The target was an NlpC/P60 domain-containing protein from Streptomycetaceae: MDDSGFSSPLLARRRVLMRSLVLTAGLGLGTGLGRARAAEEAERAQAVGLRVVEVAEEQIGIPYAWGGGDRIGPGPGFCDDGNGYLNGVCMGDSTVGFDCSGLTLYAWYTASGGTVDLPHYASAQYRTNRPVDRGELRPGDLLFFSRPDAPLHHTGIYAGGQAMIHAERTGTRVARLDGVFQDPRWEPEYAGAVRPAPQLSSPRSRKAPASRR

The starting design was a 65-residue minibinder: MSKKKKYIDAMSFAKALYEMYKKGASVDEFVEFFNQFEFTEEDYDFFKQHKNFKPLKLLFDKLDQ

Predicted structure:
């Protein structure tokens, strides 16, 4: 079986065996149109990912706030079960900013013109989007971090060049981290990546029992 | 008759519940608010991880009665 990466028939799959007198023009045209459509979708997705990084870069310096941010921008946080505290003081209540997943959802919502509306916590963002292998990362992809056998505790925006833009923790500000895969704090906890996609003509709007509605 | 329930992710729900809590809303109001939404399995996992957050604790203690 030939493996050309994604062998799913999302697009018309080329026939592997070509020993008969087949109308090559018809097959070529069908596969050519499918490839052209796929190439256009890949270009659009890549352009959105670059805009995600641009939006995230504009947030550098915004304070971290646990629960902070939404699809409109930075917002007030809160404190919960030890989250949002600095030196025993709830800073989340008094800080306007982003937490890690608030930054990612804002950047994707803004860059996608509202067609990508992520849930506001890392594990939901991870489980509801297409996984991406580390070798296939592109700017805009979301990186996720956890300790072994623990829930995901962090997410950030891959900026290309092994850099990440993220809102790390209470007491810090949105920042660019260079060398994320050579960082002794972050690389050991790398748990995977996803590439969000537009909710196009929107399977959720067809009232499917989608996990997010 | 059943009304179509809305969706909200668990963090956004917790934030809204916290605002209600600060304004003195009753636990019955928490339950009424909760009942407006559908939640995913992932959202319930979030609620379990944050079970000691006071508004969520009050809500789920009431729902378990």

The site consisted mostly of target loops, where the rings of Trp66, Phe78, His120 and Tyr121 were accompanied by acidic Asp80, Asp81 and Asp93, with Arg127 supplied by a helix. The binder met them through helices 1 and 3 and the adjoining loops. All structures and binding outcomes here were predicted by a model, and experiments might tell a different story. Each step was made on the current lead, initially the starting design.

## Step 1: Y18I, D43L, K51R

Replacements Y18I, D43L and K51R scored far below the current lead. Binder Tyr18 had rested on target Phe78 and hydrogen-bonded to Asp93, while binder Asp43 had bonded to target Tyr121. No reliable pose emerged, perhaps because isoleucine and leucine side chains cannot form hydrogen bonds.

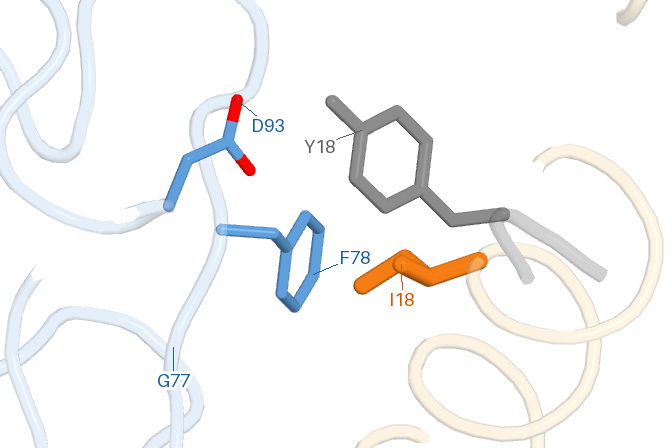
Y18I on the earlier pose, with the old side chain gray, the new one orange, and target Phe78 and Asp93 blue. Throughout, dashed lines are the polar contacts of just the one model drawn; the text counts only contacts that most of the models share.

## Step 2: K15E, E42K

Two charge reversals, K15E and E42K, scored well below the lead. Binder Lys15 had hydrogen-bonded to the target backbone at Gly67 and Gly69, and binder Glu42 had formed a salt bridge with target Arg127. Either reversal could have turned attraction into repulsion, and the binder's placement became uncertain.

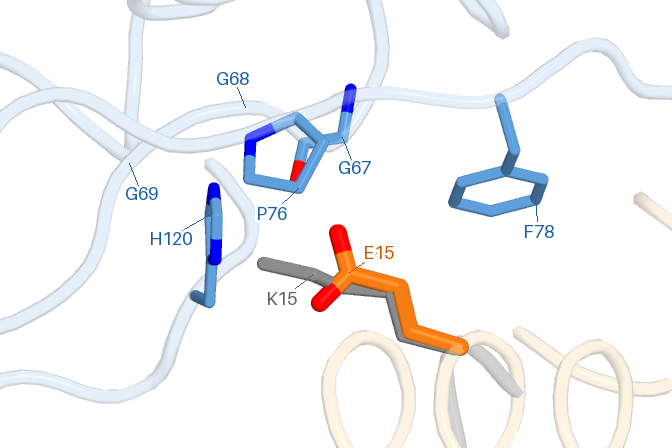
K15E overlaid on the earlier pose, beside target Gly67, Gly69 and Phe78.

## Step 3: D9A, F53Y

With D9A and F53Y, the design scored far below the lead. Binder Asp9, just before helix 1, had hydrogen-bonded to the backbone of target His120, which an alanine side chain cannot do. Binder Phe53 had touched target Phe78 and Asp80. No dependable pose resulted, and either replacement could have been responsible.

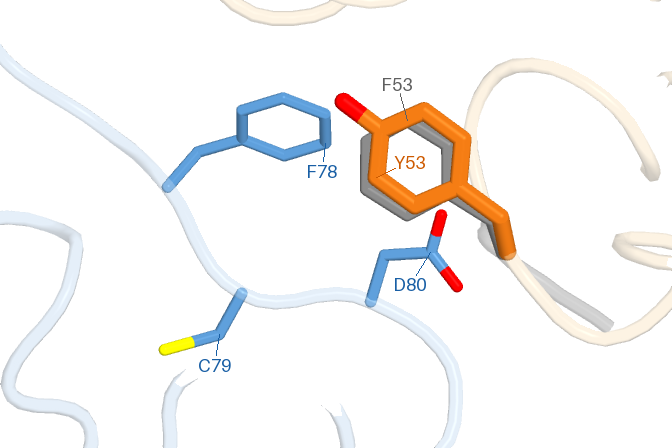
F53Y overlaid on the earlier pose, near target Phe78 and Asp80.

## Step 4: E38D, D43E

The pair E38D and D43E scored below the lead. Binder position 38 made no lasting contact either way, but Glu43 lost the hydrogen bonds to target Tyr121. The pose shifted, and binder Ala10 and Glu42 also lost contacts with that tyrosine, suggesting that length mattered at position 43 even with charge preserved.

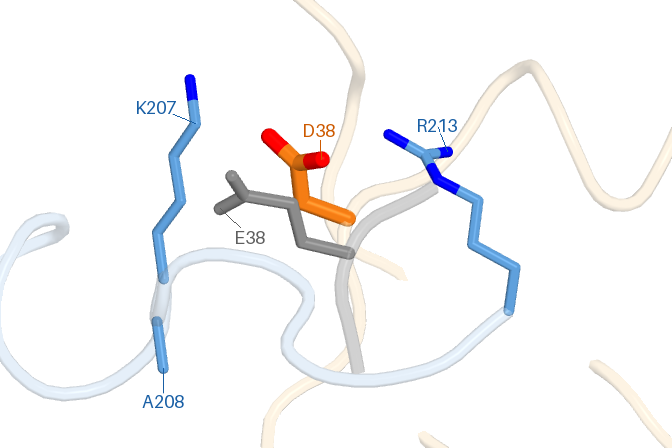
E38D with target Lys207, Ala208 and Arg213.

## Step 5: D9E, K48S, D64K

Combining D9E, K48S and D64K gave a score far below the lead's. Of these binder residues, only Asp9 had steadily touched the target. Glutamate's extra carbon may have spoiled the bond to target His120, though there was no trustworthy pose to check.

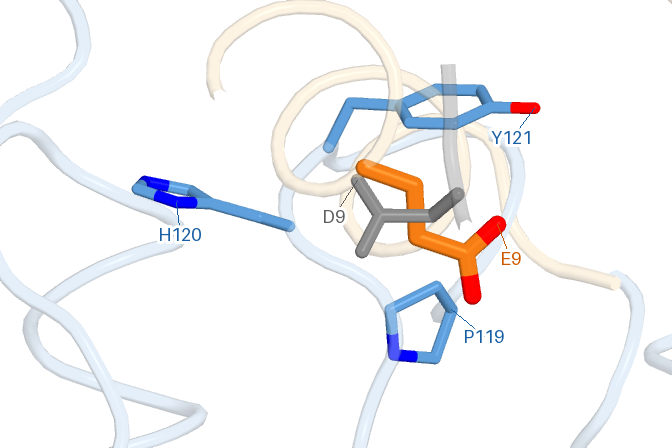
D9E on the earlier pose, beside target Pro119, His120 and Tyr121.

## Step 6: K4H, D43P, K51Q

The variant carrying K4H, D43P and K51Q scored far below the lead. Binder His4 gained a hydrogen bond to target Arg204, but the pose moved and binder positions 10, 42 and 43 lost contacts with target Tyr121. Proline lacks both a carboxylate and a backbone NH, which plausibly explained the lost bonds at position 43.

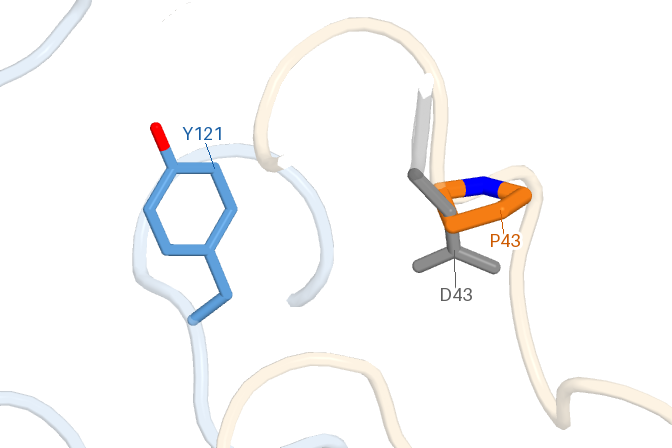
D43P beside target Tyr121.

## Step 7: Y7F, A10L

Together, Y7F and A10L scored a long way below the lead. Binder Tyr7 had only grazed target Pro119, whereas binder Ala10 had sat against target Tyr121. Leucine may have been too bulky there, although the complex could not be modelled confidently.

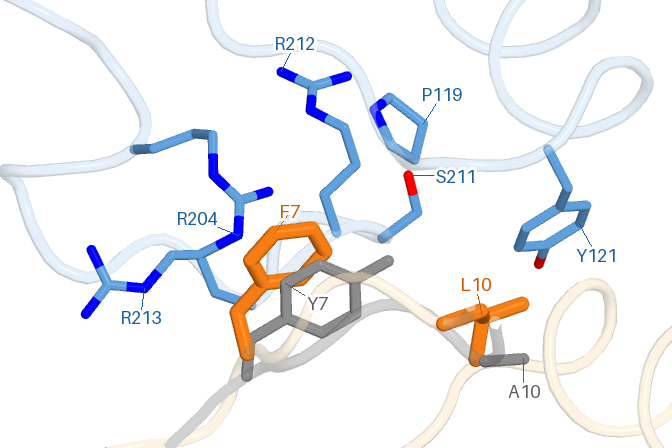
Y7F and A10L on the earlier pose, with target Pro119, Tyr121 and Arg204.

## Step 8: K15Q, E38K, F46M

After K15Q, E38K and F46M, the score fell far below the lead's. The binder gave up Lys15's positive charge beside the target's glycine-rich loop, and Phe46's ring against target Tyr121. Either loss might explain why no clear pose remained.

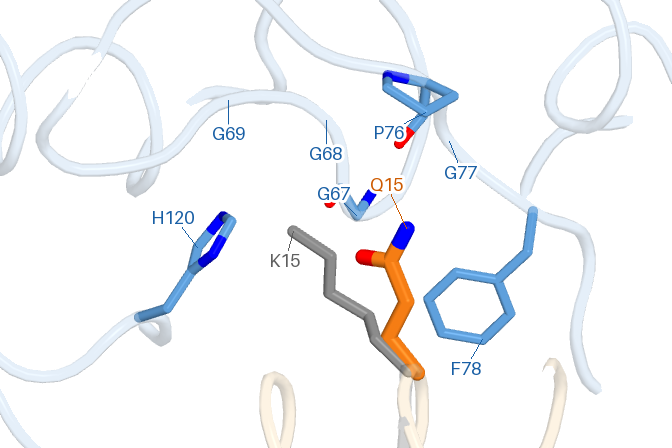
K15Q on the earlier pose, near target Gly67, Gly69 and Phe78.

## Step 9: D9F, H50M, F53Y

Replacements D9F, H50M and F53Y scored below the lead. The binder adopted a different pose, its Tyr53 hydrogen-bonding to target Asp70 and the Pro76 backbone. These gains apparently did not repay the departure of binder position 9 from target Pro119 and His120, and of position 50 from target Trp66.

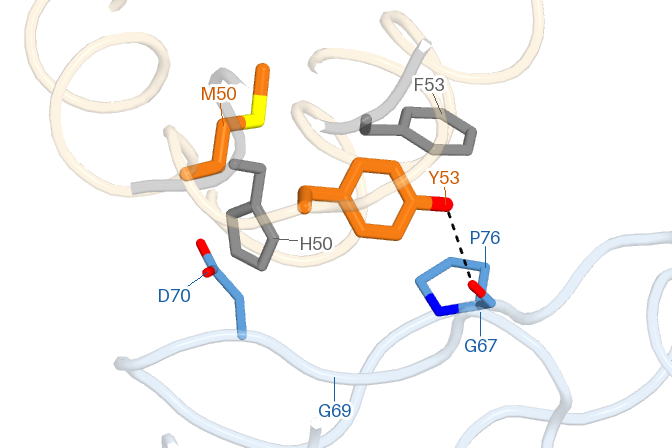
F53Y and H50M near target Asp70 and Pro76, with the old binder overlaid on the new pose.

## Step 10: D9H, M11Q

A design with D9H and M11Q scored far below the lead. Binder Met11 had nestled among target Trp66, Gly67, Phe78 and His120, a largely aromatic setting probably less suited to polar glutamine. Binder Asp9 was removed too, so the uncertain pose could not be traced to one replacement.

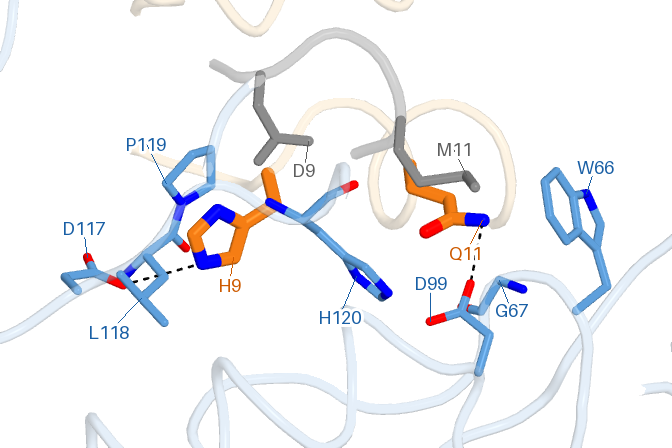
M11Q and D9H with target Trp66, Pro119 and His120.

## Step 11: A14M, E42D

The pair A14M and E42D scored above the lead and was carried forward. In binder helix 1, Met14 reached target Phe78 and Asp80, where alanine had made no steady contact. Binder Asp42 kept the backbone bond to target Tyr121 and the salt bridge to Arg127, while binder Tyr7 gained contact with target Arg204. The added packing may have helped, but neither replacement was tested alone.

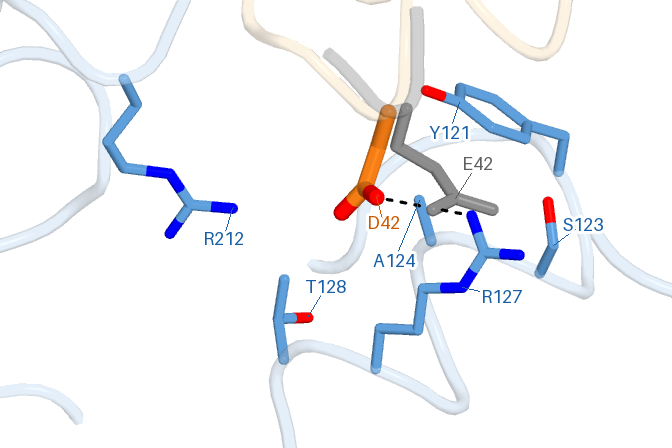
E42D beside target Tyr121, Ala124 and Arg127.

## Step 12: Y7F, A10Y, E41Q

With Y7F, A10Y and E41Q, the design scored far below the new lead. Binder Tyr7 had lain against target Arg204 and Arg206. As in step 7, no reliable pose emerged, and a larger residue at binder position 10 may have crowded target Tyr121. Both steps included Y7F, however, so the missing hydroxyl was also a possible cause.

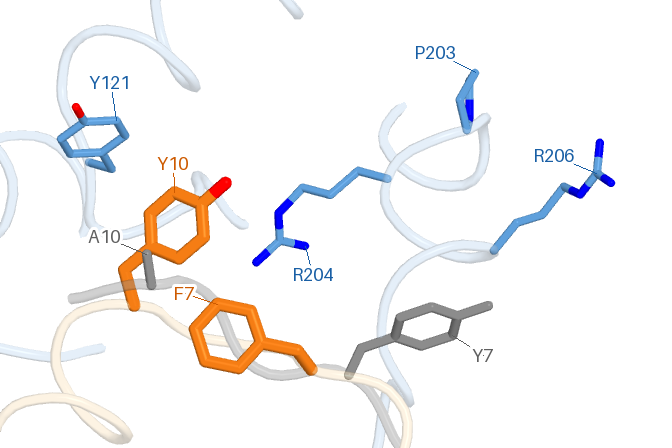
Y7F and A10Y with target Tyr121, Arg204 and Arg206.

## Step 13: K6E, F34Y, F53S

Replacements K6E, F34Y and F53S scored above the lead, and all were kept. Binder Ser53 exchanged ring packing on target Phe78 and Asp80 for a hydrogen bond to Asp80, which binder Met14 stopped touching. A small hydroxyl-bearing residue plausibly suited this acidic loop. Binder positions 6 and 34 made no stable target contact, though indirect effects remained possible.

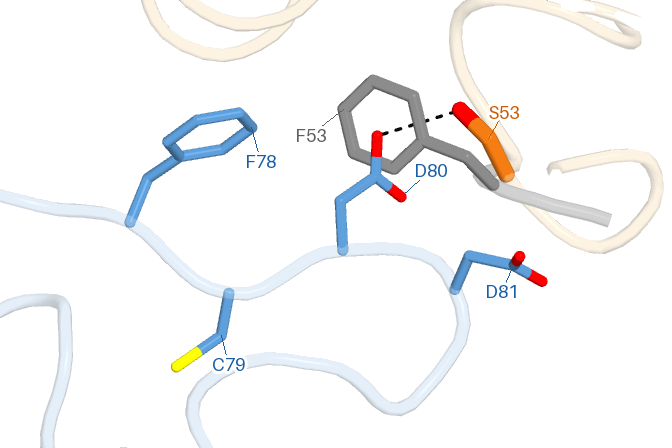
F53S beside target Phe78, Asp80 and Asp81.

## Step 14: Q36E, D64N

Adding Q36E and D64N left the score about level, so the lead was unchanged. In binder helix 2, previously unengaged position 36 formed a salt bridge with target Arg212, which binder Phe33 also touched. The contacts did not explain why no benefit followed.

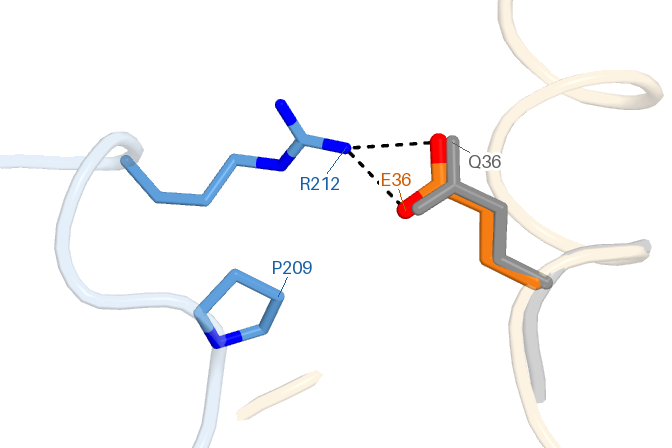
Q36E with target Pro209 and Arg212.

## Step 15: Y44L, N52L

Two leucine replacements, Y44L and N52L, scored far below the lead. The backbone of binder Asn52 had hydrogen-bonded to target Asp81, which leucine only brushed. The pose shifted, and binder Asp9 lost contacts with target Pro119, His120 and Tyr121. Leucine may have suited the acidic loop poorly, or binder Tyr44, without a steady target contact, may have supported the fold.

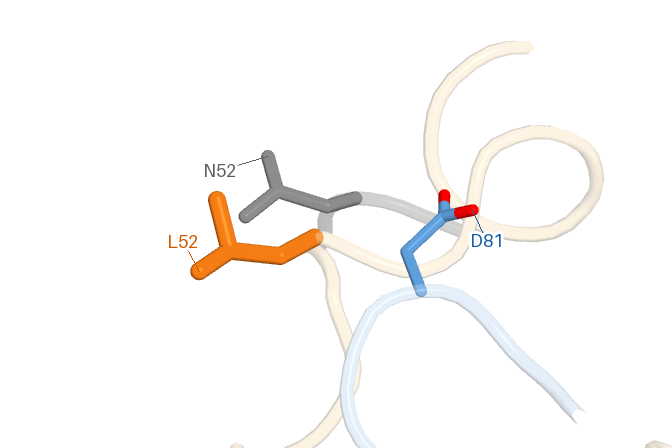
N52L beside target Asp81.

## The resulting design

The best design carried K6E, A14M, F34Y, E42D and F53S, had a confidently predicted interface, and scored far above the start: MSKKKEYIDAMSFMKALYEMYKKGASVDEFVEFYNQFEFTEDDYDFFKQHKNSKPLKLLFDKLDQ

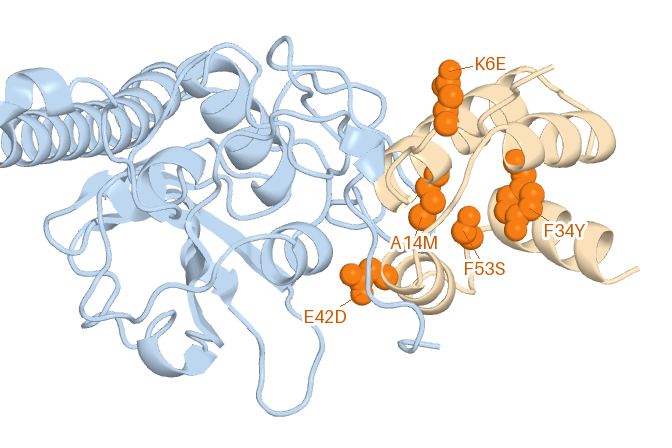
The whole final complex, with the target pale blue, the binder pale orange, and side chains that differ from the start as orange spheres.

The predictions favored a binder that engaged two parts of this target. Around target His120, Tyr121 and Arg127, they favored aspartates at binder positions 9 and 43 for hydrogen bonding, small Ala10, aromatic Phe46, and an acid at position 42 for the salt bridge. Along the target loops bearing Trp66, Phe78 and Asp93, they favored binder Met11 and Met14 for packing, with Lys15 and Tyr18 adding hydrogen bonds. Polar Asn52 and Ser53 on the binder met target Asp81 and Asp80.

The predictions disfavored variants that replaced binder Asp9 or Asp43, even with glutamate, enlarged Ala10, reversed the charges at positions 15 and 42, or put aliphatic residues at 18 or 52. New bonds to target Arg204 or Arg212 did not ensure a gain. Because every step combined replacements, these preferences at individual positions remained inferences.